How can a binder hold on to a surface made largely of β-strands and loops? This site on CheW, a purine-binding chemotaxis protein from Alicyclobacillus, mixes nonpolar side chains, which favor burial, with backbone groups that need hydrogen-bond partners once water is displaced.

Target sequence: MSERQYILFSVADEQYGVPVEQVQSVERMLPIAHVPKTLPFIKGVVNLRGVVTPVLDLRERFGFPPAEADADTRIVVVQVERFLVGLIVDAVDDVVSIDASAVEPPPAMVGGVEAEYLHGVVRREDRVLILLNLTRVLSHAEERQLREAEKSVTG

Starting 70-residue minibinder: RRRRRRRLLQLLFVFFLFFPAEQARRIYRLFREEGFSEEDFDFDDDDDDDDGFERVVRLMTYLAEKVLSQ

Predicted structure:
């Protein structure tokens, strides 16, 4: 039996999950510094204890209508490779264990999310839990460019 | 691990995340041509994070506007 823990969060009345080991922290909303000429879902950067951390609005990233932040709004800080990304979500709900056998392959699109960003789906009480695949935030070409830039920085 | 190197790499990641690859490469090239390095993003443990953060935000804004407003 293979179980994995997921942090569950809500965006536009849909429920999503990411593996707990990918989550660095869950923060209340922090002051966001906007960077001009970026796409609407790119809200800007925050100062996460001295680390410049980009924040993305998942409502806008997934094509939902924008909504104002409220007392339940959270920034889920995830680690992608060696980098931090903040995901603005409507609420953080729970931490659950999910058996790998319960994970179904993702359809072409579910909850406004394209299949390339999905790990799978889990059916629970007539609802669908959408499991995200955060390793696809950068393309292979972008990953290669970052590795080349890393090598050019001498220690 | 060196804090300076990690913060520089994190900033480069932000550029590649925020902008299309061609534009991000131009921004990185301008960053190098302006002479910025990991030392420019090294905040001491007892530094005010807001001052260093604001300087980084101003740099990001400058580079984005210079490259994308051509």
């Amino acid at each position: 039996m293979s179980e994995r823990q997921y942090i569950l969060f809500s965006v536009a009345d849909e429920q999503y999950g990411v593996p707990v080991e990918q989550v660095q922290s869950v923060e209340r909303m922090l002051p966001i510094a906007h960077v001009p000429k970026t796409l609407p879902f790119i809200k800007g950067v925050v100062n996460l204890r001295g680390v410049v951390t980009p924040v993305l609005d998942l409502r806008e990233r997934f094509g939902f209508p924008p909504a104002e932040a409220d007392a339940d709004t959270r920034i889920v800080v995830v680690q992608v490779e060696r980098f931090l990304v903040g995901l603005i979500v409507d609420a953080v709900d729970d931490v659950v264990s999910i058996d790998a056998s319960a994970v179904e392959p993702p359809p072409a699109m579910v909850g406004g999310v394209e299949a390339e960003y999905l790990h799978g789906v889990v059916r629970r009480e007539d609802r669908v839990l959408i499991l995200l695949n955060l390793t696809r935030v950068l393309s292979h070409a972008e990953e290669r460019q970052l590795r080349e830039a890393e090598k050019s920085v001498t220690g | 691990r060196r804090r300076r190197r990690r913060r520089l790499l994190q900033l480069l990641f932000v550029f590649f995340l925020f902008f299309p690859a061609e534009q991000a490469r131009r921004i990185y090239r301008l960053f190098r041509e302006e002479g910025f390095s990991e030392e420019d993003f090294d905040f001491d443990d007892d530094d005010d994070d807001d001052d260093g953060f604001e300087r980084v935000v101003r740099l990001m804004t400058y580079l984005a506007e210079k490259v994308l407003s051509q």

All structures and binding effects here are model predictions, untested by experiment. Changes are always in the binder, and each mutant is compared with the working design, the best so far.

Mutant 1. What happens with R7Q and Y28K? Arg7, in binder helix 1, hydrogen-bonds to the backbone of target Gly50, and Tyr28, in helix 2, rests against target Ala149.

Result: Predicted affinity decreases, and the starting design stays. The model cannot place this mutant reliably, so its contacts offer no explanation.

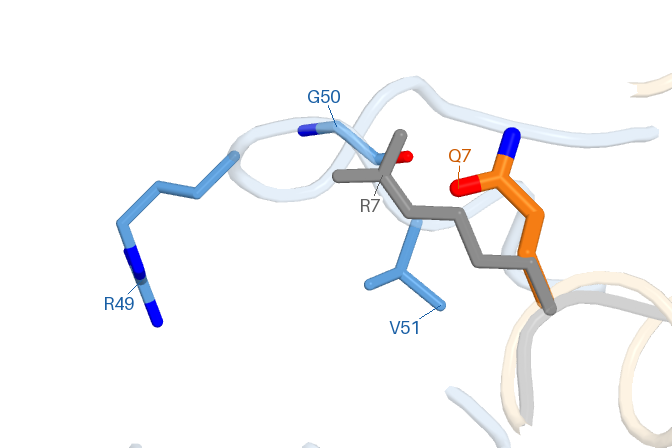
R7Q near target Arg49, Gly50 and Val51, with the old side chain gray, the new one orange and target residues blue. Here and below, any dashes link polar atoms that lie close in one sampled model; only those that persist from model to model count as bonds in the text.

Mutant 2. What do F19Y and P20G do? Phe19, in helix 1, touches target Thr38, while Pro20, in the following loop, has no lasting target contact.

Result: Predicted affinity increases greatly, and this becomes the working design. Tyr19 hydrogen-bonds to the backbone of target Pro36 and lies against Lys37 and Thr38. Its hydroxyl plausibly satisfies an exposed carbonyl. Gly20 makes no steady contact but may let the helix end relax, and contacts shift elsewhere too, so neither change can claim the gain alone.

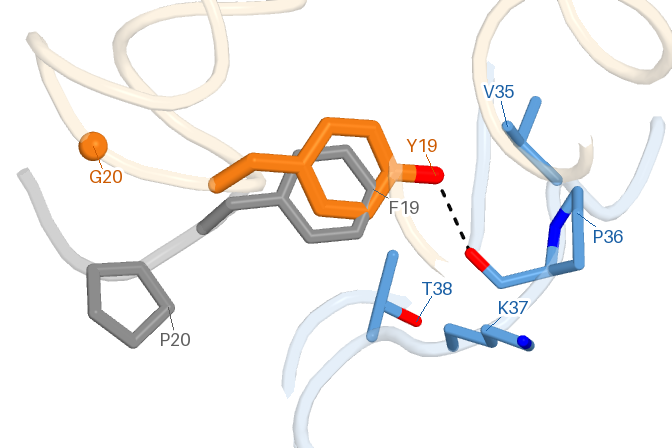
F19Y and P20G with target Val35, Pro36, Lys37 and Thr38.

Mutant 3. How do F18L and Y28H fare? Phe18, in helix 1, nestles among target Thr38, Ile42, Gly44, Val45 and Pro54. Binder Tyr28 now has no steady partner.

Result: There is a decrease in predicted affinity, and both changes are dropped. Leu18 reaches target Val35, Thr38 and Ile42 but misses Gly44, Val45 and Pro54, suggesting that it underfills the hollow. His28, newly against target Ser152 and Val153, may also matter.

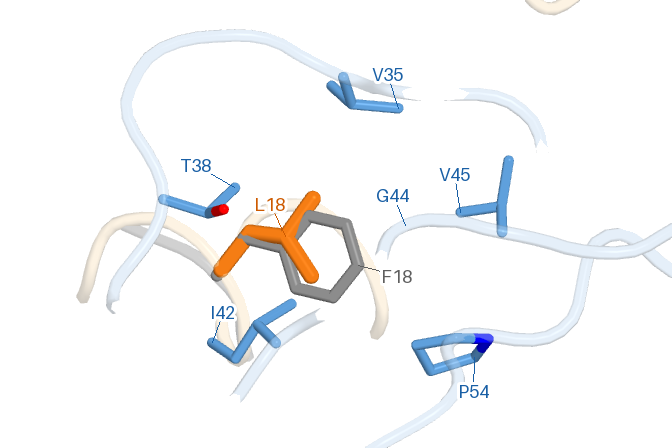
F18L among target Val35, Thr38, Ile42, Gly44, Val45 and Pro54.

Mutant 4. What follows from F16E and F43V? Phe16, in helix 1, leans on target Glu142, and the loop residue Phe43 covers target Asn47, Gly50 and Val52.

Result: Predicted affinity increases, so both changes join the working design. Val43 touches only target Gly50, and Glu16 stays against target Glu142 despite their like charges. Less packing and possible repulsion do not explain the gain.

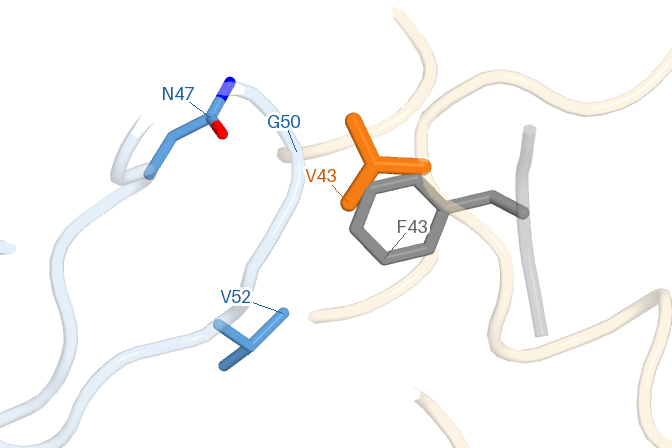
F43V beside target Asn47, Gly50 and Val52.

Mutant 5. What about R7Q with E54Y? Arg7 now hydrogen-bonds to the backbone of target Arg49 and Gly50, while Glu54, in helix 3, has no steady target contact.

Result: Predicted affinity is essentially unchanged, and neither change is kept. Gln7 preserves the Gly50 bond, Tyr54 grazes target Pro31 and Ala33, and binder Asp50 gains a hydrogen bond to target Asn47. A neutral donor seems adequate at position 7, which casts suspicion on Y28K in mutant 1, although the background differed.

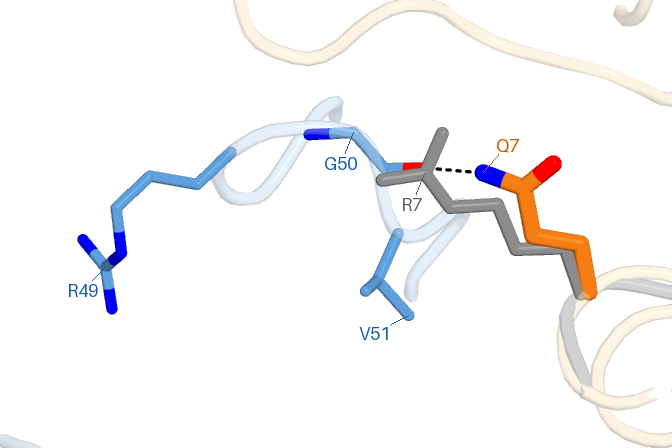
R7Q next to target Arg49, Gly50 and Val51.

Mutant 6. What is the effect of F15L and E65L? Phe15, in helix 1, makes no regular target contact, and Glu65, in helix 3, sits against target Pro36.

Result: The pair decreases predicted affinity and is discarded. Leu65 still meets Pro36, and Leu15 stays off the target. These contacts leave the loss unexplained, though Phe15 might support the binder's own fold.

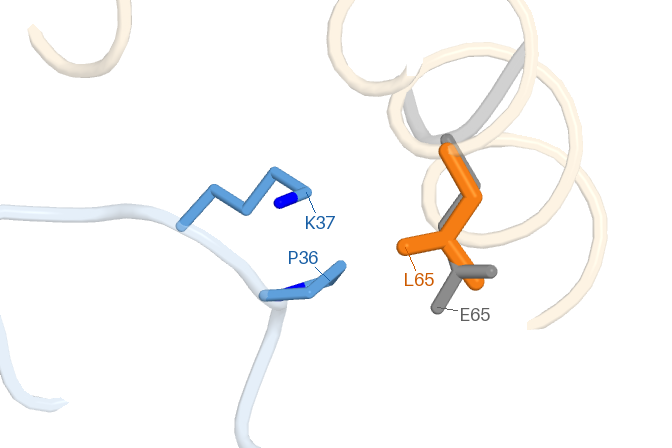
E65L by target Pro36 and Lys37.

Mutant 7. How does the binder respond to E16L and G20P? Glu16 lies against target Glu142, and Gly20 brushes target Glu142 and Gln145.

Result: Predicted affinity decreases sharply, so Glu16 and Gly20 stay. Neither new residue holds a target contact, and binder Val43 loses target Gly50. Removing the like charge brings no net benefit here, perhaps because the restored proline stiffens the turn after helix 1.

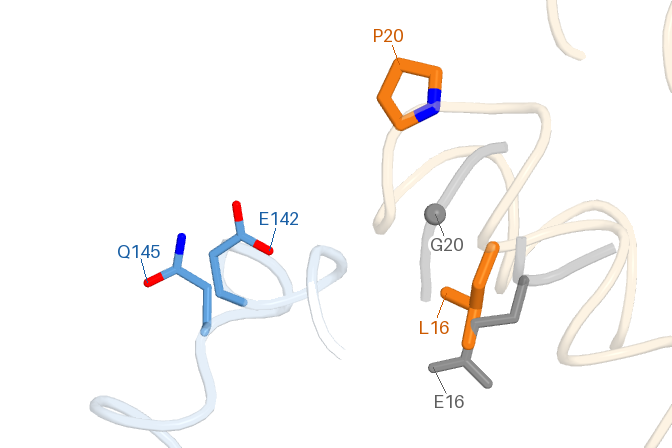
E16L and G20P with target Glu142 and Gln145.

Mutant 8. What do V14W and E16K bring? Val14, in helix 1, rests on target Pro54, and Glu16 adjoins target Glu142.

Result: A large decrease in predicted affinity rules out this pair. Lys16 forms no steady salt bridge with Glu142. Trp14 touches target Val52 and Pro54, but binder Arg7 loses target Gly50 and binder Gln10 loses target Val51. The bulky indole may wedge the helix out of position.

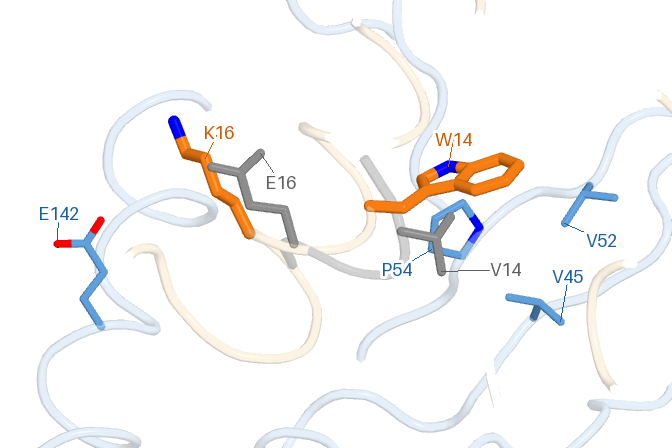
V14W and E16K with target Val45, Val52, Pro54 and Glu142.

Mutant 9. What comes of D50N and E54Y? Neither Asp50, in a binder loop, nor binder Glu54 steadily touches the target.

Result: Predicted affinity holds about level, and the working design stands. Asn50 hydrogen-bonds to target Asn47, and Tyr54 skims target Pro31 and Ala33. An exposed hydrogen bond may do little more than replace one to water.

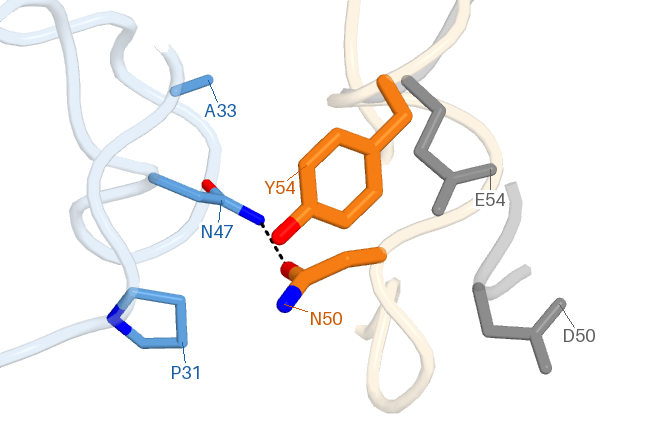
E54Y and D50N near target Pro31, Ala33 and Asn47.

Mutant 10. How does R7Q behave alongside D45E? Arg7 bonds to the backbone of target Arg49 and Gly50, while the loop residue Asp45 has no fixed partner.

Result: With predicted affinity about the same, both changes are set aside. Gln7 again keeps the Gly50 bond. The longer Glu45 only brushes target Arg49 and Gly50, probably too loosely to gain from the arginine's charge.

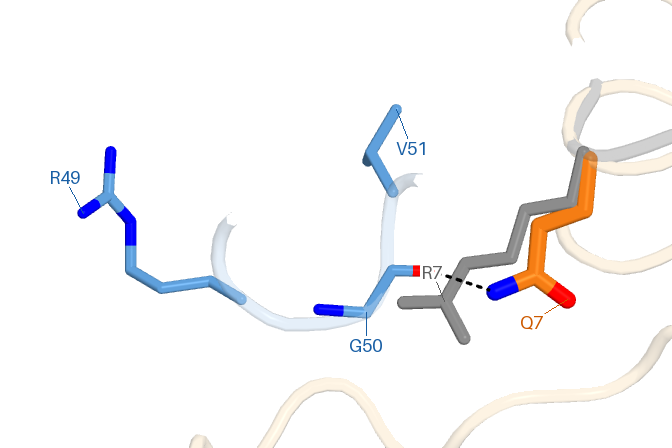
R7Q facing target Arg49, Gly50 and Val51.

Mutant 11. What happens when Q23E accompanies E54Y? Binder Gln23, in helix 2, and Glu54 both lack steady target contacts.

Result: Predicted affinity hardly moves, and nothing is carried forward. Glu23 stays clear of the target, and Tyr54 again grazes target Pro31 and Ala33. Across its different pairings, this tyrosine seems to bury too little surface to matter.

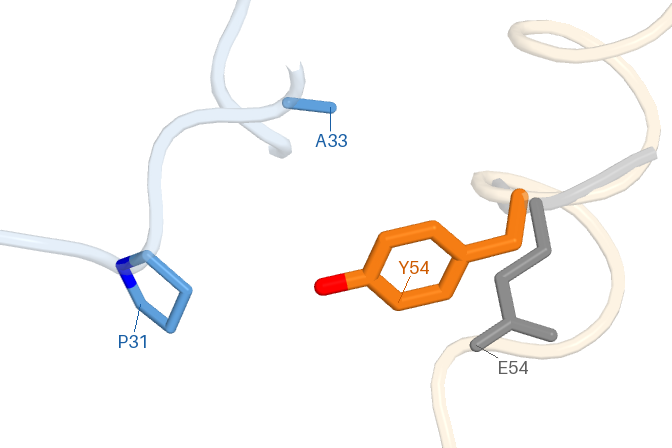
E54Y near target Pro31 and Ala33.

Mutant 12. What do L9D and L17W do? In helix 1, Leu9 lightly touches target Phe83, and Leu17 lies on target Pro54.

Result: Predicted affinity decreases, so both leucines remain. Trp17 spreads over target Ile42, Pro54, Leu56, Val85 and Leu138, and hydrogen-bonds to the Leu138 backbone. Asp9 still skims Phe83. Aspartate is a poor helix former and may cancel any benefit, or the tryptophan may crowd the site.

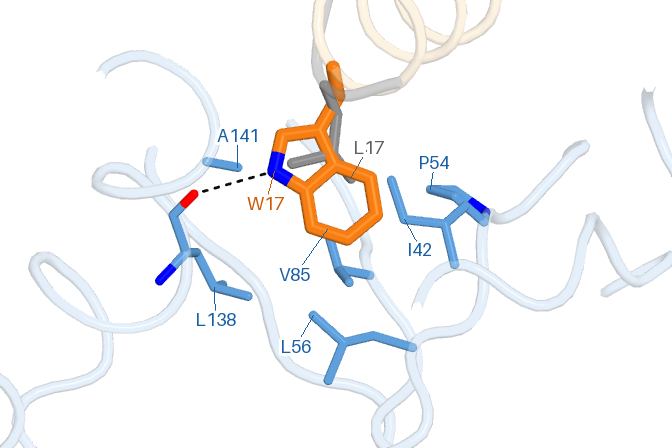
L17W among target Ile42, Pro54, Leu56, Val85, Leu138 and Ala141.

Mutant 13. How do L17M and F18Q fare? Leu17 touches target Pro54. Phe18 fills the hollow around target Ile42, Gly44 and Val45, while its backbone hydrogen-bonds to target Gln145.

Result: Predicted affinity decreases steeply, and the mutant is dropped. Met17 reaches target Pro54, Leu56 and Val85, but Gln18 has only a contact with target Ile42 and a backbone hydrogen bond to Thr38. As with Leu18, the missing ring is the likely cost, here compounded by polarity.

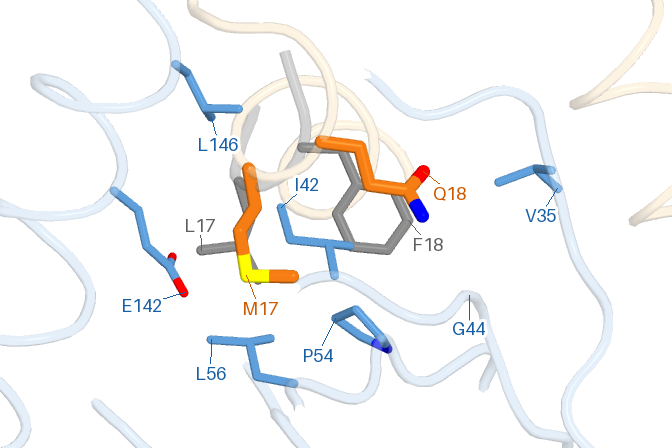
F18Q and L17M with target Val35, Ile42, Gly44, Pro54, Leu56, Glu142 and Leu146.

Mutant 14. What follows from Q10F and Y19I? Gln10, in helix 1, touches target Val51 and hydrogen-bonds to the backbone of Val52 and Leu84. Tyr19 bonds to target Pro36 and touches Lys37 and Thr38.

Result: The decrease in predicted affinity is large, and neither change survives. No dependable binding geometry emerges. Neither new side chain can hydrogen-bond, so anchors at both ends of the contact helix are plausibly lost.

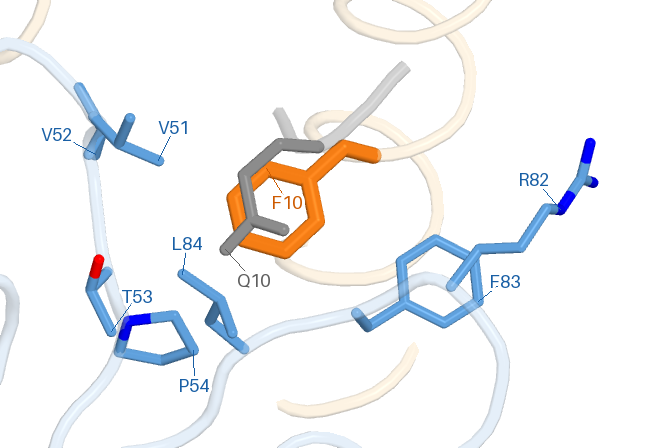
Q10F with target Val51, Val52, Thr53, Pro54, Arg82, Phe83 and Leu84.

Mutant 15. What about Y19W and V43T? Tyr19 holds the target loop from Pro36 to Thr38, and Val43 rests on target Gly50.

Result: Predicted affinity decreases greatly, leaving the working design as it was. Yet Trp19 hydrogen-bonds to the backbone of target Pro36 and Lys37, and Thr43 to that of Gly50. Binder Leu11 loses target Val52, hinting that the fit shifts, but the contacts do not account for so large a loss.

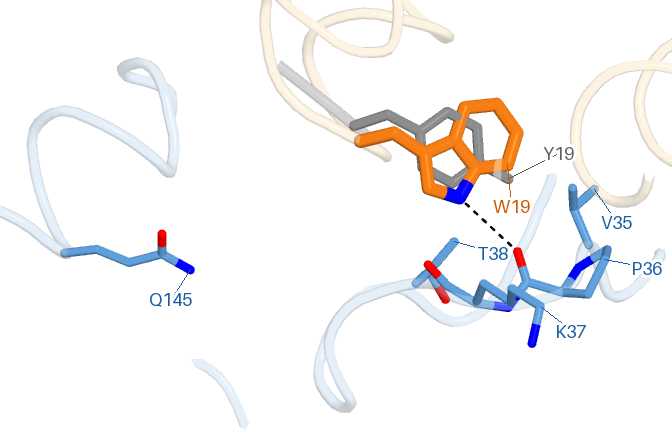
Y19W with target Val35, Pro36, Lys37, Thr38 and Gln145.

Mutant 16. What is the effect of L11V and S69N? Leu11, in helix 1, contacts target Val52, while Ser69, at the end of helix 3, has no steady partner.

Result: An increase in predicted affinity makes this the working design. Val11 keeps the Val52 contact, and Asn69 hydrogen-bonds to target Lys37, which binder Tyr19 no longer touches. The compact valine may seat better, the new bond may help, or both.

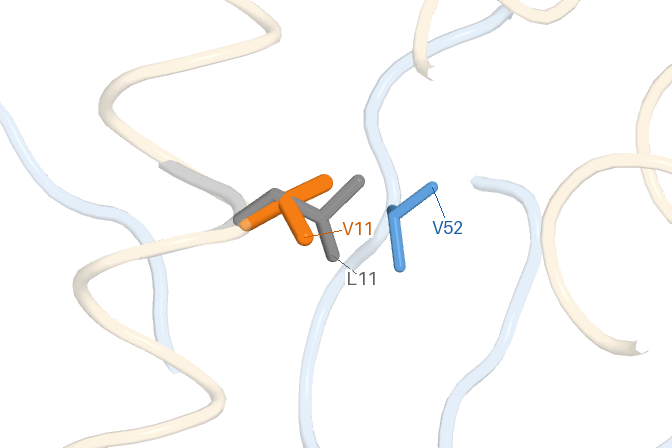
L11V at target Val52, with the old binder overlaid on the new pose.

Mutant 17. How do R7K and Q10E compare? Arg7 bonds to the backbone of target Gly50, and Gln10 to that of target Val52 and Leu84.

Result: Predicted affinity decreases, and both changes are left behind. Lys7 retains its bond, but Glu10 loses its backbone partners and merely brushes target Val51 and Phe83. Binder Met60 also leaves target Val52. Glutamine's amide can both donate and accept hydrogen bonds, whereas a carboxylate only accepts, which probably explains the loss.

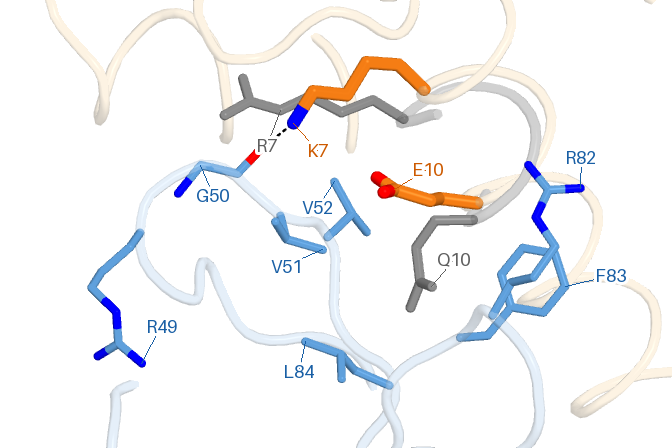
Q10E and R7K with target Arg49, Gly50, Val51, Val52, Arg82, Phe83 and Leu84.

Mutant 18. What happens with Y19E and V43E? Tyr19 bonds to the backbone of target Pro36 and touches Thr38, while Val43 sits on target Gly50.

Result: Predicted affinity decreases markedly, so the pair is not kept. The model finds no trustworthy placement. Glutamate cannot replace tyrosine's ring or donor, and burying either new charge could be costly.

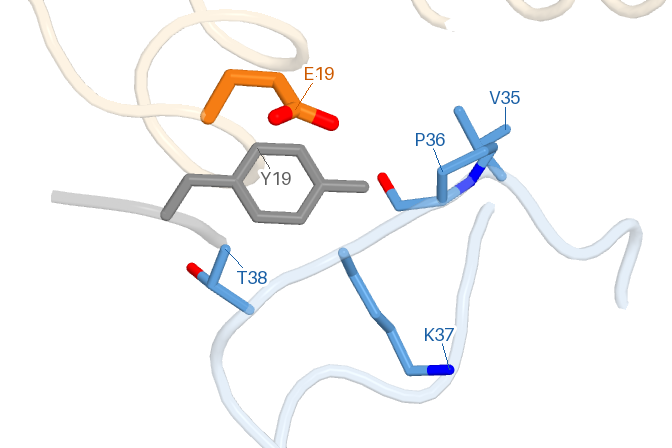
Y19E by target Val35, Pro36, Lys37 and Thr38.

The best design overall is mutant 16, carrying L11V, F16E, F19Y, P20G, F43V and S69N. Its predicted affinity is far above the starting design's, and its interface is modelled with confidence.

Final sequence: RRRRRRRLLQVLFVFELFYGAEQARRIYRLFREEGFSEEDFDVDDDDDDDDGFERVVRLMTYLAEKVLNQ

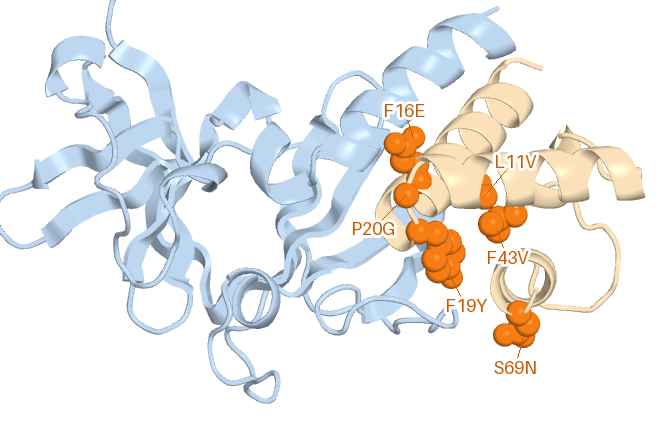
The final complex, with the target pale blue, the binder pale orange and side chains that differ from the start as orange spheres.

What, then, does this target want? The predictions favor a binder helix with a nonpolar face and hydrogen bonds at its ends, though paired changes make each assignment an inference. Phe18 fills the hollow around target Ile42, Gly44 and Val45. Compact Val11 and Val14 cover target Val52 and Pro54, flanked by binder Phe13 and Leu17. At one end, Gln10 offers an amide to the backbone of target Val52 and Leu84, and position 7 needs a donor for target Gly50, with arginine or glutamine serving. At the other, Tyr19 bonds to target Pro36, followed by flexible Gly20.

From helix 3, Phe53 covers target Ala33, Val45 and Val52, and Asn69 supplies a polar partner for target Lys37. The predictions also favor keeping binder Val43 and Glu16, for reasons the contacts leave unclear. They weigh against smaller or polar residues at binder position 18, tryptophan at 14, and replacing Gln10 or Tyr19, and they give little reward for glancing contacts at the rim.